The surface this nanobody covers is mostly helical, a patch of hydrophobic side chains mixed with charged ones and joined by a short loop. It belongs to a putative toxin-antitoxin system toxin component of the PIN family, from Planctomycetota.

The target sequence: MRVVFDTNVLFSAFASRGLCEAVFEVCLASHELVLSKFILDELSRHLDRKARMSPKQSKEVIGFLKRHSILVEPLSLPAEACRDPQDVPILGTAVAGKAEVIVTGDKDLLDLGSFDGVEVLSPRAFYERLL

The starting nanobody: QVQLVETGGGLVQPGGSLRLSCAASGFIVEFSRMGWARQVPGKGLEWVSRIQFKGFTSYQDSVKGRFTISRDNAKSTVYLQMNSLKPEDTAVYYCAKELYEDGEEVPLWGQGTQVTVSS

Modelled complex:
Amino acid sequence: MRVVFDTNVLFSAFASRGLCEAVFEVCLASHELVLSKFILDELSRHLDRKARMSPKQSKEVIGFLKRHSILVEPLSLPAEACRDPQDVPILGTAVAGKAEVIVTGDKDLLDLGSFDGVEVLSPRAFYERLL
Amino acid sequence: QVQLVETGGGLVQPGGSLRLSCAASGFIVEFSRMGWARQVPGKGLEWVSRIQFKGFTSYQDSVKGRFTISRDNAKSTVYLQMNSLKPEDTAVYYCAKELYEDGEEVPLWGQGTQVTVSS
Repeated sequence: MRVVFDTNVLFSAFASRGLCEAVFEVCLASHELVLSKFILDELSRHLDRKARMSPKQSKEVIGFLKRHSILVEPLSLPAEACRDPQDVPILGTAVAGKAEVIVTGDKDLLDLGSFDGVEVLSPRAFYERLL
Repeated sequence: QVQLVETGGGLVQPGGSLRLSCAASGFIVEFSRMGWARQVPGKGLEWVSRIQFKGFTSYQDSVKGRFTISRDNAKSTVYLQMNSLKPEDTAVYYCAKELYEDGEEVPLWGQGTQVTVSS
């Protein structure tokens, strides 16, 4: 299936051990990761600000993601598509990439449940779907 | 499915060298937490070396400076270069990958390859 991971789930997958890392690895091996420049730029800022990673290591993370994903430009959507306008490009990425799932911990996205045929799941709900 | 196949074991004299290979399939080696463990005769399994994303490596104290773990991401292969081998390095060597199962990380082992260091 085609899957979008939001920025914070990606950050957790590279910054810590646990559930986000595990579901991301399954997606790399058996599914199709859909990303956008919007998500990668946001992730780059988080890695620079919060990571114990050097600038070189952060660039390696971004390069890895580009090699293992389908990059799309987010579809332009109305600002009211989500309660937090900063999440609208995540929805736009999923629609443009024909994603089936968005994996997120963001309550505003999770409260949507679905958007234009795209299912919105927590990392735990996604992990359980893969079982 | 995840598979690990070790090769490169054999008989070698003290001071000699061997290179172990672990051919991997069913996952992305570059992202994975992998390593080598060994079963010394009459003892339990012990970790020898680990490699993680971005190439972070660690080694058991007794092999530091003699053993080097590496990988070739394009070939999905992890290596253990063993130099200055000693009789106490005699063991069955296993390639390992950490798996996530129901909130826990558990190792998956390959079949193992015998390394024998003797005169």

However plausible they look, all structures and binding effects here are predictions, not measurements. Each candidate is compared with the template, the best design so far. Residues are numbered sequentially along each chain, not by an antibody scheme, and substitutions are always in the binder.

Could F31→Y with K54→R boost binding? No, predicted binding falls sharply. In the template, F31 of CDR1 nestles among target F14, E21, F24, E25, L28 and F64, while K54 of CDR2 rests on target M53. The candidate cannot be placed reliably, so neither substitution can be singled out.

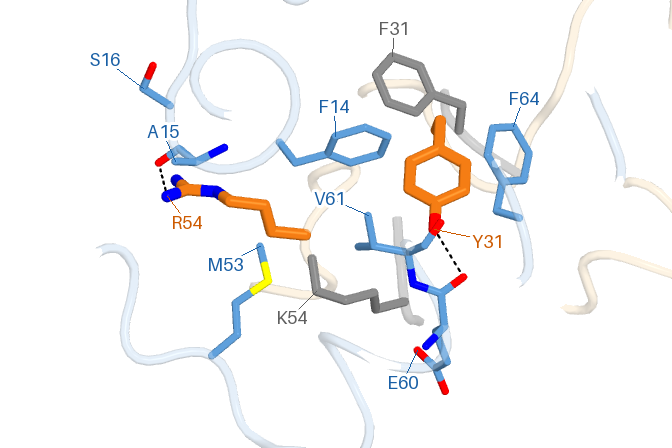
F31→Y and K54→R near target F14, M53 and F64, with old side chains gray, new ones orange and target residues blue. Dashes in these pictures mark polar contacts in a single prediction; the text follows the consensus of the predictions, so the two can differ.

Do F27→Y and K54→P represent an improvement? Yes, a predicted improvement, and this becomes the template. Position 27 only grazes target E25 and A29 with either ring, while position 54 trades target M53 for E60. Binder E30 gains a hydrogen bond to target H68, though binder I28 and D102 lose contacts, leaving the source of the gain unclear.

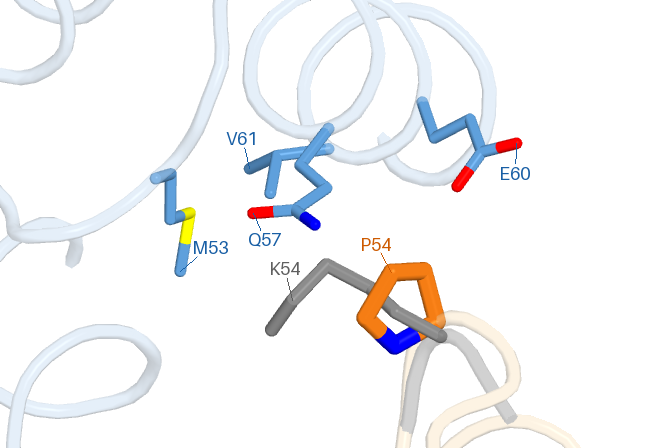
K54→P beside target M53, Q57, E60 and V61.

Can F53→Y with P54→S out-bind the template? No, it is predicted to fall far short. F53 normally lies against target F14, V61 and F64. A hydroxyl may be unwelcome in that greasy spot, but the proline goes too, and there is no dependable structure to check.

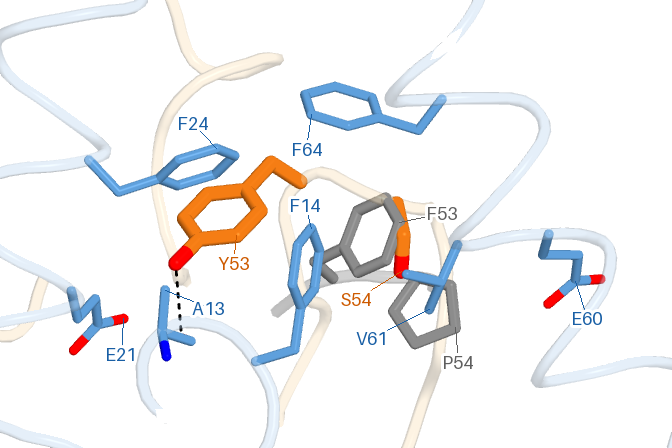
F53→Y and P54→S near target F14, E60, V61 and F64.

Do F31→P and R33→K make a stronger binder or a weaker one? A weaker one, in the model. Of the phenylalanine's target partners, proline keeps only F64, and the lysine lacks the arginine's salt bridge to target E21. Binder S32 also loses its hydrogen bond to target E25. New CDR2 contacts apparently fail to compensate.

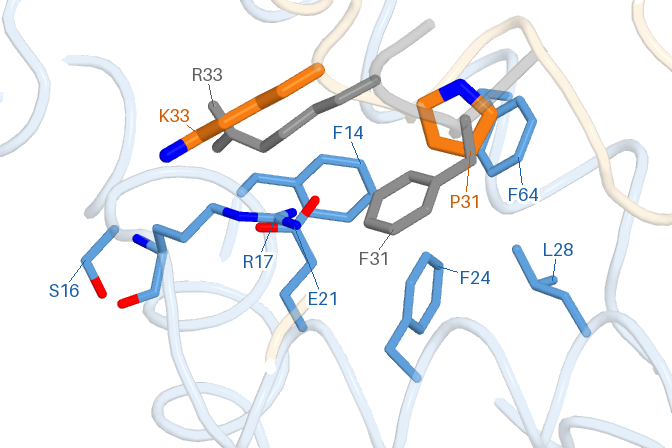
F31→P and R33→K among target F14, R17, E21 and F64.

Does G26→M with K97→D favor or disfavor binding? It strongly disfavors predicted binding. G26 only brushes target A29, whereas K97 of CDR3 forms a salt bridge with target E25. Aspartate would set one negative charge against another, a likely culprit, although no trustworthy complex emerges to confirm it.

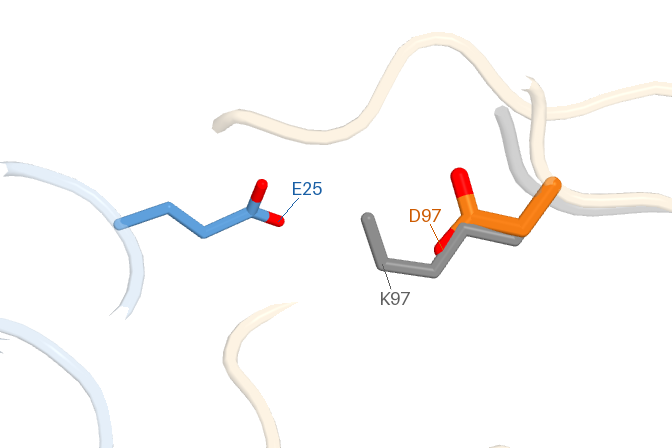
K97→D beside target E25, with the candidate laid onto the template's pose.

True or false: with I28→W, E30→F, K97→H and E105→R, the nanobody binds less well? True, it is expected to bind far less well, and its position is uncertain. Besides enlarging the side chain on target L28, these substitutions remove the salt-bridge partners of target R67, E25 and R17, which probably spoils the charge match.

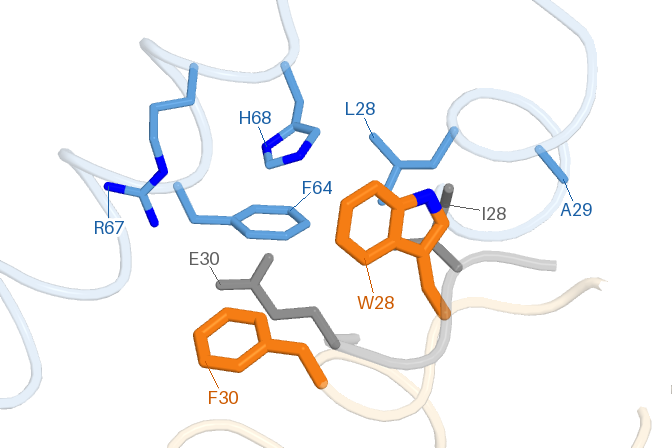
I28→W and E30→F near target L28, F64, R67 and H68.

Could E30→H and E101→M strengthen binding? No, computed binding drops steeply, with no reliable docking. E101 hardly reaches target Y127, but E30 touches target F64, pairs with R67 and hydrogen-bonds to H68. That makes E30 the likelier loss, though it is not tested alone.

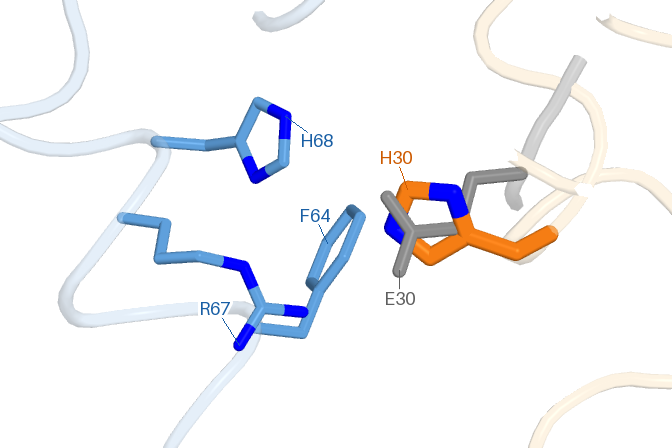
E30→H beside target F64, R67 and H68.

Is R33→K with Y100→H an improvement? No, a predicted regression. Lysine keeps the salt bridge to target E21 this time. Histidine holds on to target G18 and A22 but exchanges L19 for Y127. The smaller, more polar ring may cover this patch less well, but the contacts offer no clear explanation.

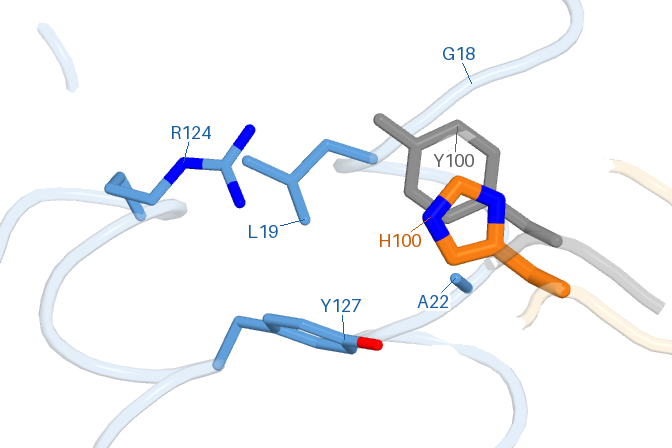
Y100→H among target G18, L19, A22 and Y127.

Can a candidate with E30→M, F31→Y, R33→Q and K97→Y beat the template? No, it falls far short in the prediction and finds no convincing placement. Salt bridges to target R67, E21 and E25 all become impossible, which could swamp whatever the tyrosine at position 31 does.

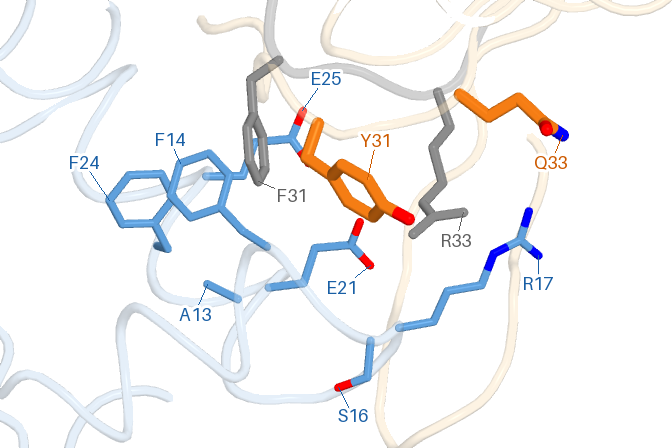
F31→Y and R33→Q laid onto the template's pose, near target F14, R17, E21 and E25.

Which describes the candidate with I28→S, S32→H, R33→W and P54→N, stronger or weaker? Much weaker, by prediction. The original residues supply packing against target L28 and E60, a hydrogen bond to E25 and a salt bridge to E21. With all of them replaced and the new arrangement unresolved, blame cannot be divided.

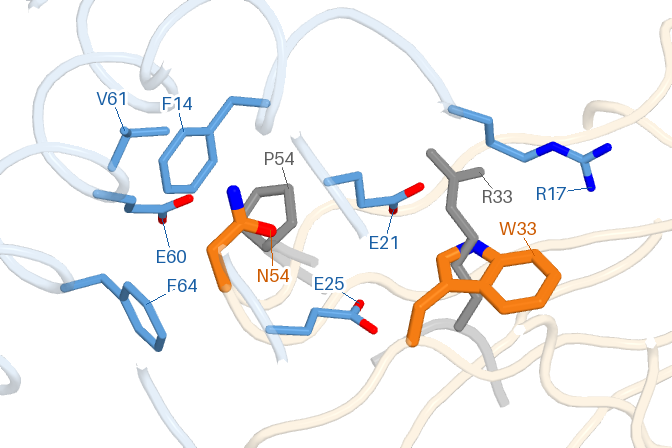
R33→W and P54→N near target R17, E21, E60 and V61.

Do F31→L and E105→K help or hinder binding? They greatly hinder it in the model, which settles on no firm orientation. Leucine removes the aromatic ring from the hydrophobic patch, and lysine puts a positive charge where glutamate pairs with target R17. Either could be costly.

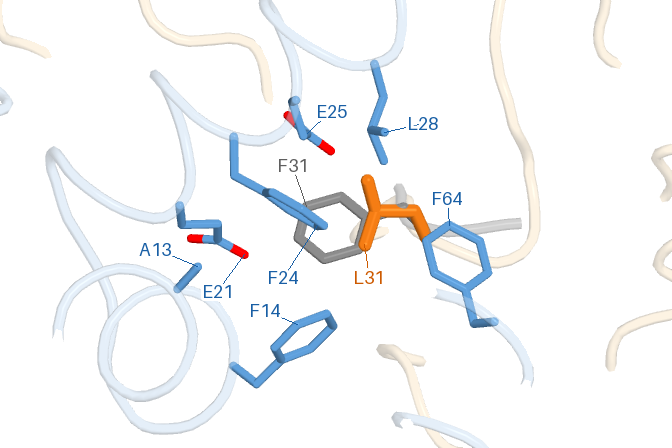
F31→L among target F14, F24, L28 and F64.

Is it true that Y27→G with F31→V weakens binding? True, and the predicted loss is large. Glycine gives up only a glancing contact, though it may loosen CDR1. Valine, like proline earlier, reaches just target F64, and binder S32 again loses its bond to target E25. Small side chains seem unable to fill this pocket.

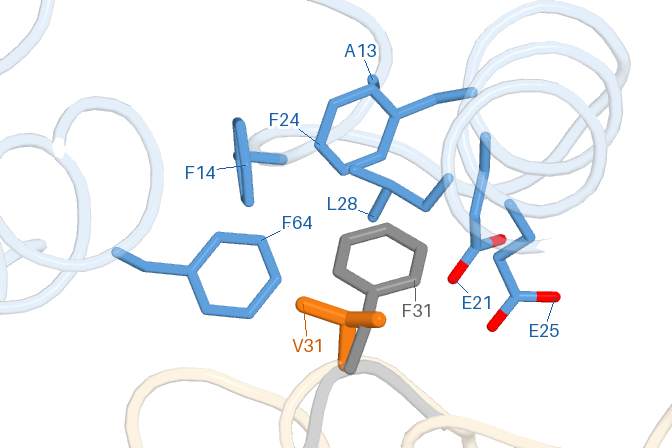
F31→V among target F14, F24, E25 and F64.

Could P54→R and Y100→L tighten binding? No, they are expected to weaken it greatly. Arginine merely skims the target where proline sits against E60. Leucine keeps target G18 but lets go of L19 and A22, suggesting that the broad tyrosine ring covers this surface better.

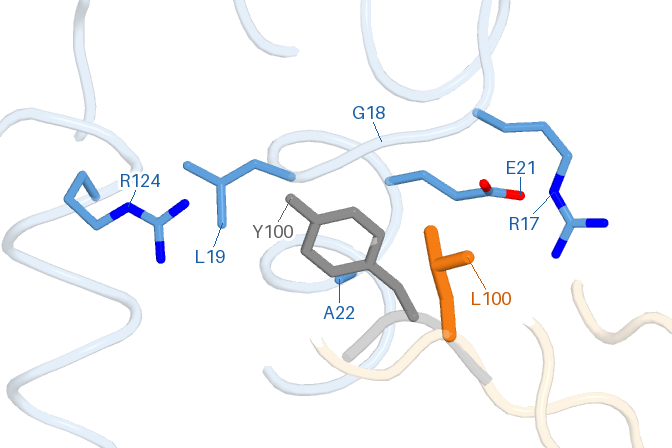
Y100→L near target G18, L19 and A22.

Does Y27→F with L99→V improve on the template? Yes, predicted binding improves, and both are carried forward. The restored F27 still only grazes target E25 and A29, and position 99 has no lasting contact before or after. Binder I28 regains target F64, while binder E30 loses its bond to target H68. These contacts do not explain the gain.

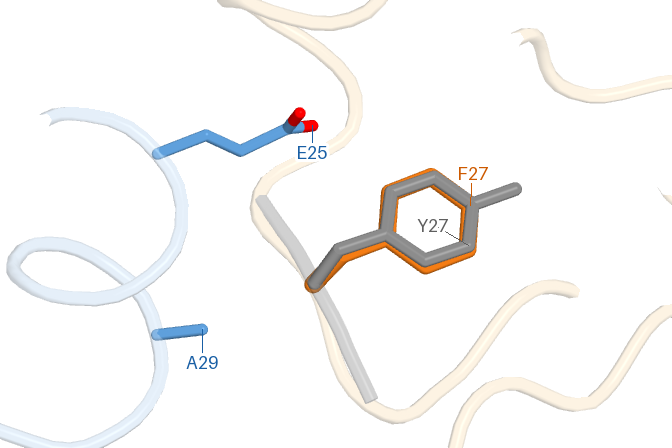
Y27→F beside target E25 and A29.

Can G26→A, F31→Y, E98→D and E105→Y together out-bind the template? Yes, they are predicted to, and this candidate takes over. Y31 keeps all the phenylalanine's packing and adds a hydrogen bond to the backbone of target A13. Y105 replaces a negative charge close to target E21 with a ring that lies across target R17, G18 and E21, hydrogen-bonding to E21 and to the backbone of G18 and A22.

Meanwhile, D98 preserves the salt bridge to target R17, and A26 stays peripheral. The tyrosines look like the main contributors, but neither is isolated. Since F31→Y also appears in two poor candidates, its company evidently matters.

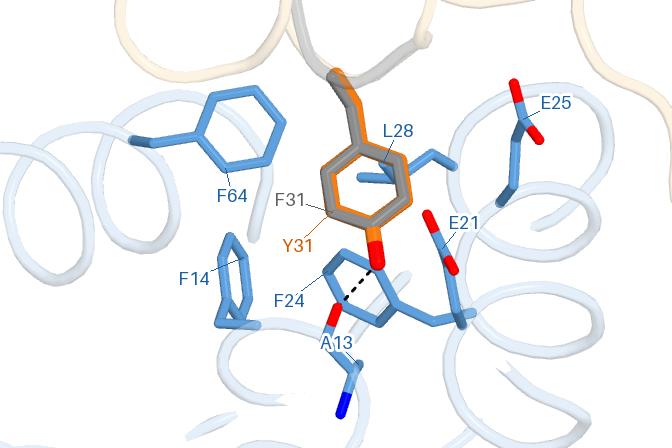
F31→Y among target A13, F14, F24 and F64.

Is the binder stronger or weaker with E30→Q, F53→I, D98→W and Y100→I? Far weaker, according to the model. The salt bridges to target R67 and R17 vanish, and two aromatic rings give way to smaller isoleucines. The nanobody shifts, and its Y31 loses both target F14 and the bond to A13.

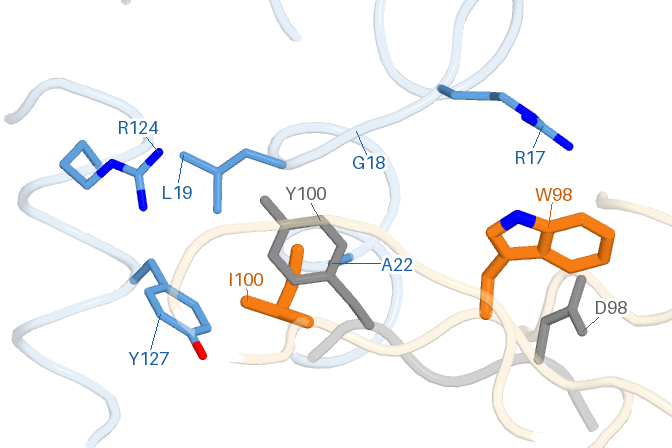
Y100→I and D98→W near target R17, L19, A22 and Y127.

Does Y31→I with Y105→W work for or against binding? Against, in the prediction. Isoleucine retains target E25, L28 and F64 but loses A13, F14, E21 and F24. Tryptophan still packs broadly and bonds to the backbone of target G18, yet lacks the bonds to E21 and A22. Both sites seem to suit a ring bearing a hydroxyl.

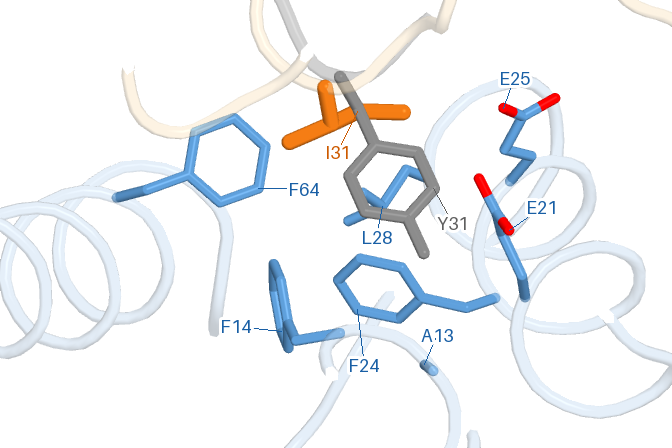
Y31→I among target A13, F14, L28 and F64.

True or false: I28→F with R33→W binds less well than the template? True, computed binding is weaker. Phenylalanine extends from target L28 to A29 and H68, while tryptophan stays against target R17 but cannot form the salt bridge to E21. The added packing apparently does not repay the lost charge pair.

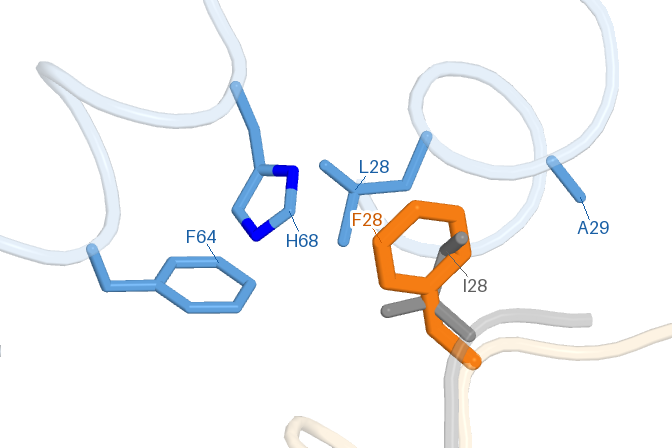
I28→F beside target L28, A29, F64 and H68.

The best design overall carries G26→A, F31→Y, K54→P, E98→D, L99→V and E105→Y, and is predicted to bind far better than the start, with a confidently modelled interface.

Its sequence: QVQLVETGGGLVQPGGSLRLSCAASAFIVEYSRMGWARQVPGKGLEWVSRIQFPGFTSYQDSVKGRFTISRDNAKSTVYLQMNSLKPEDTAVYYCAKDVYEDGEYVPLWGQGTQVTVSS

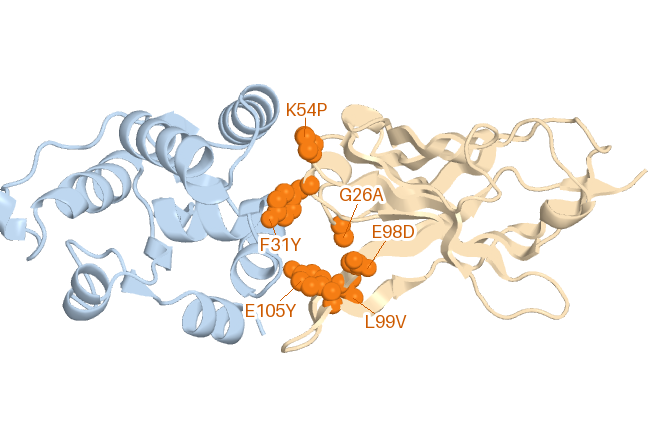
The final complex, with the target pale blue, the binder pale orange and side chains that differ from the start as orange spheres.

For this target, the predictions favor aromatic packing surrounded by matched charges. On the binder, that means tyrosine at 31 to fill the pocket and reach the target backbone, phenylalanine at 53 against the neighboring hydrophobic patch, and tyrosines at 100 and 105 around target G18 and A22. Binder E30, R33, K97 and D98 pair with target R67, E21, E25 and R17 respectively, supported by a hydrogen bond from binder S32 and compact packing from I28 and P54.

Because the substitutions come in groups, each preference is an inference. Still, the predictions consistently go against candidates that put a nonaromatic residue at 31, shrink Y100, place a positive charge at 105, or strip the charge from 30, 33, 97 or 98.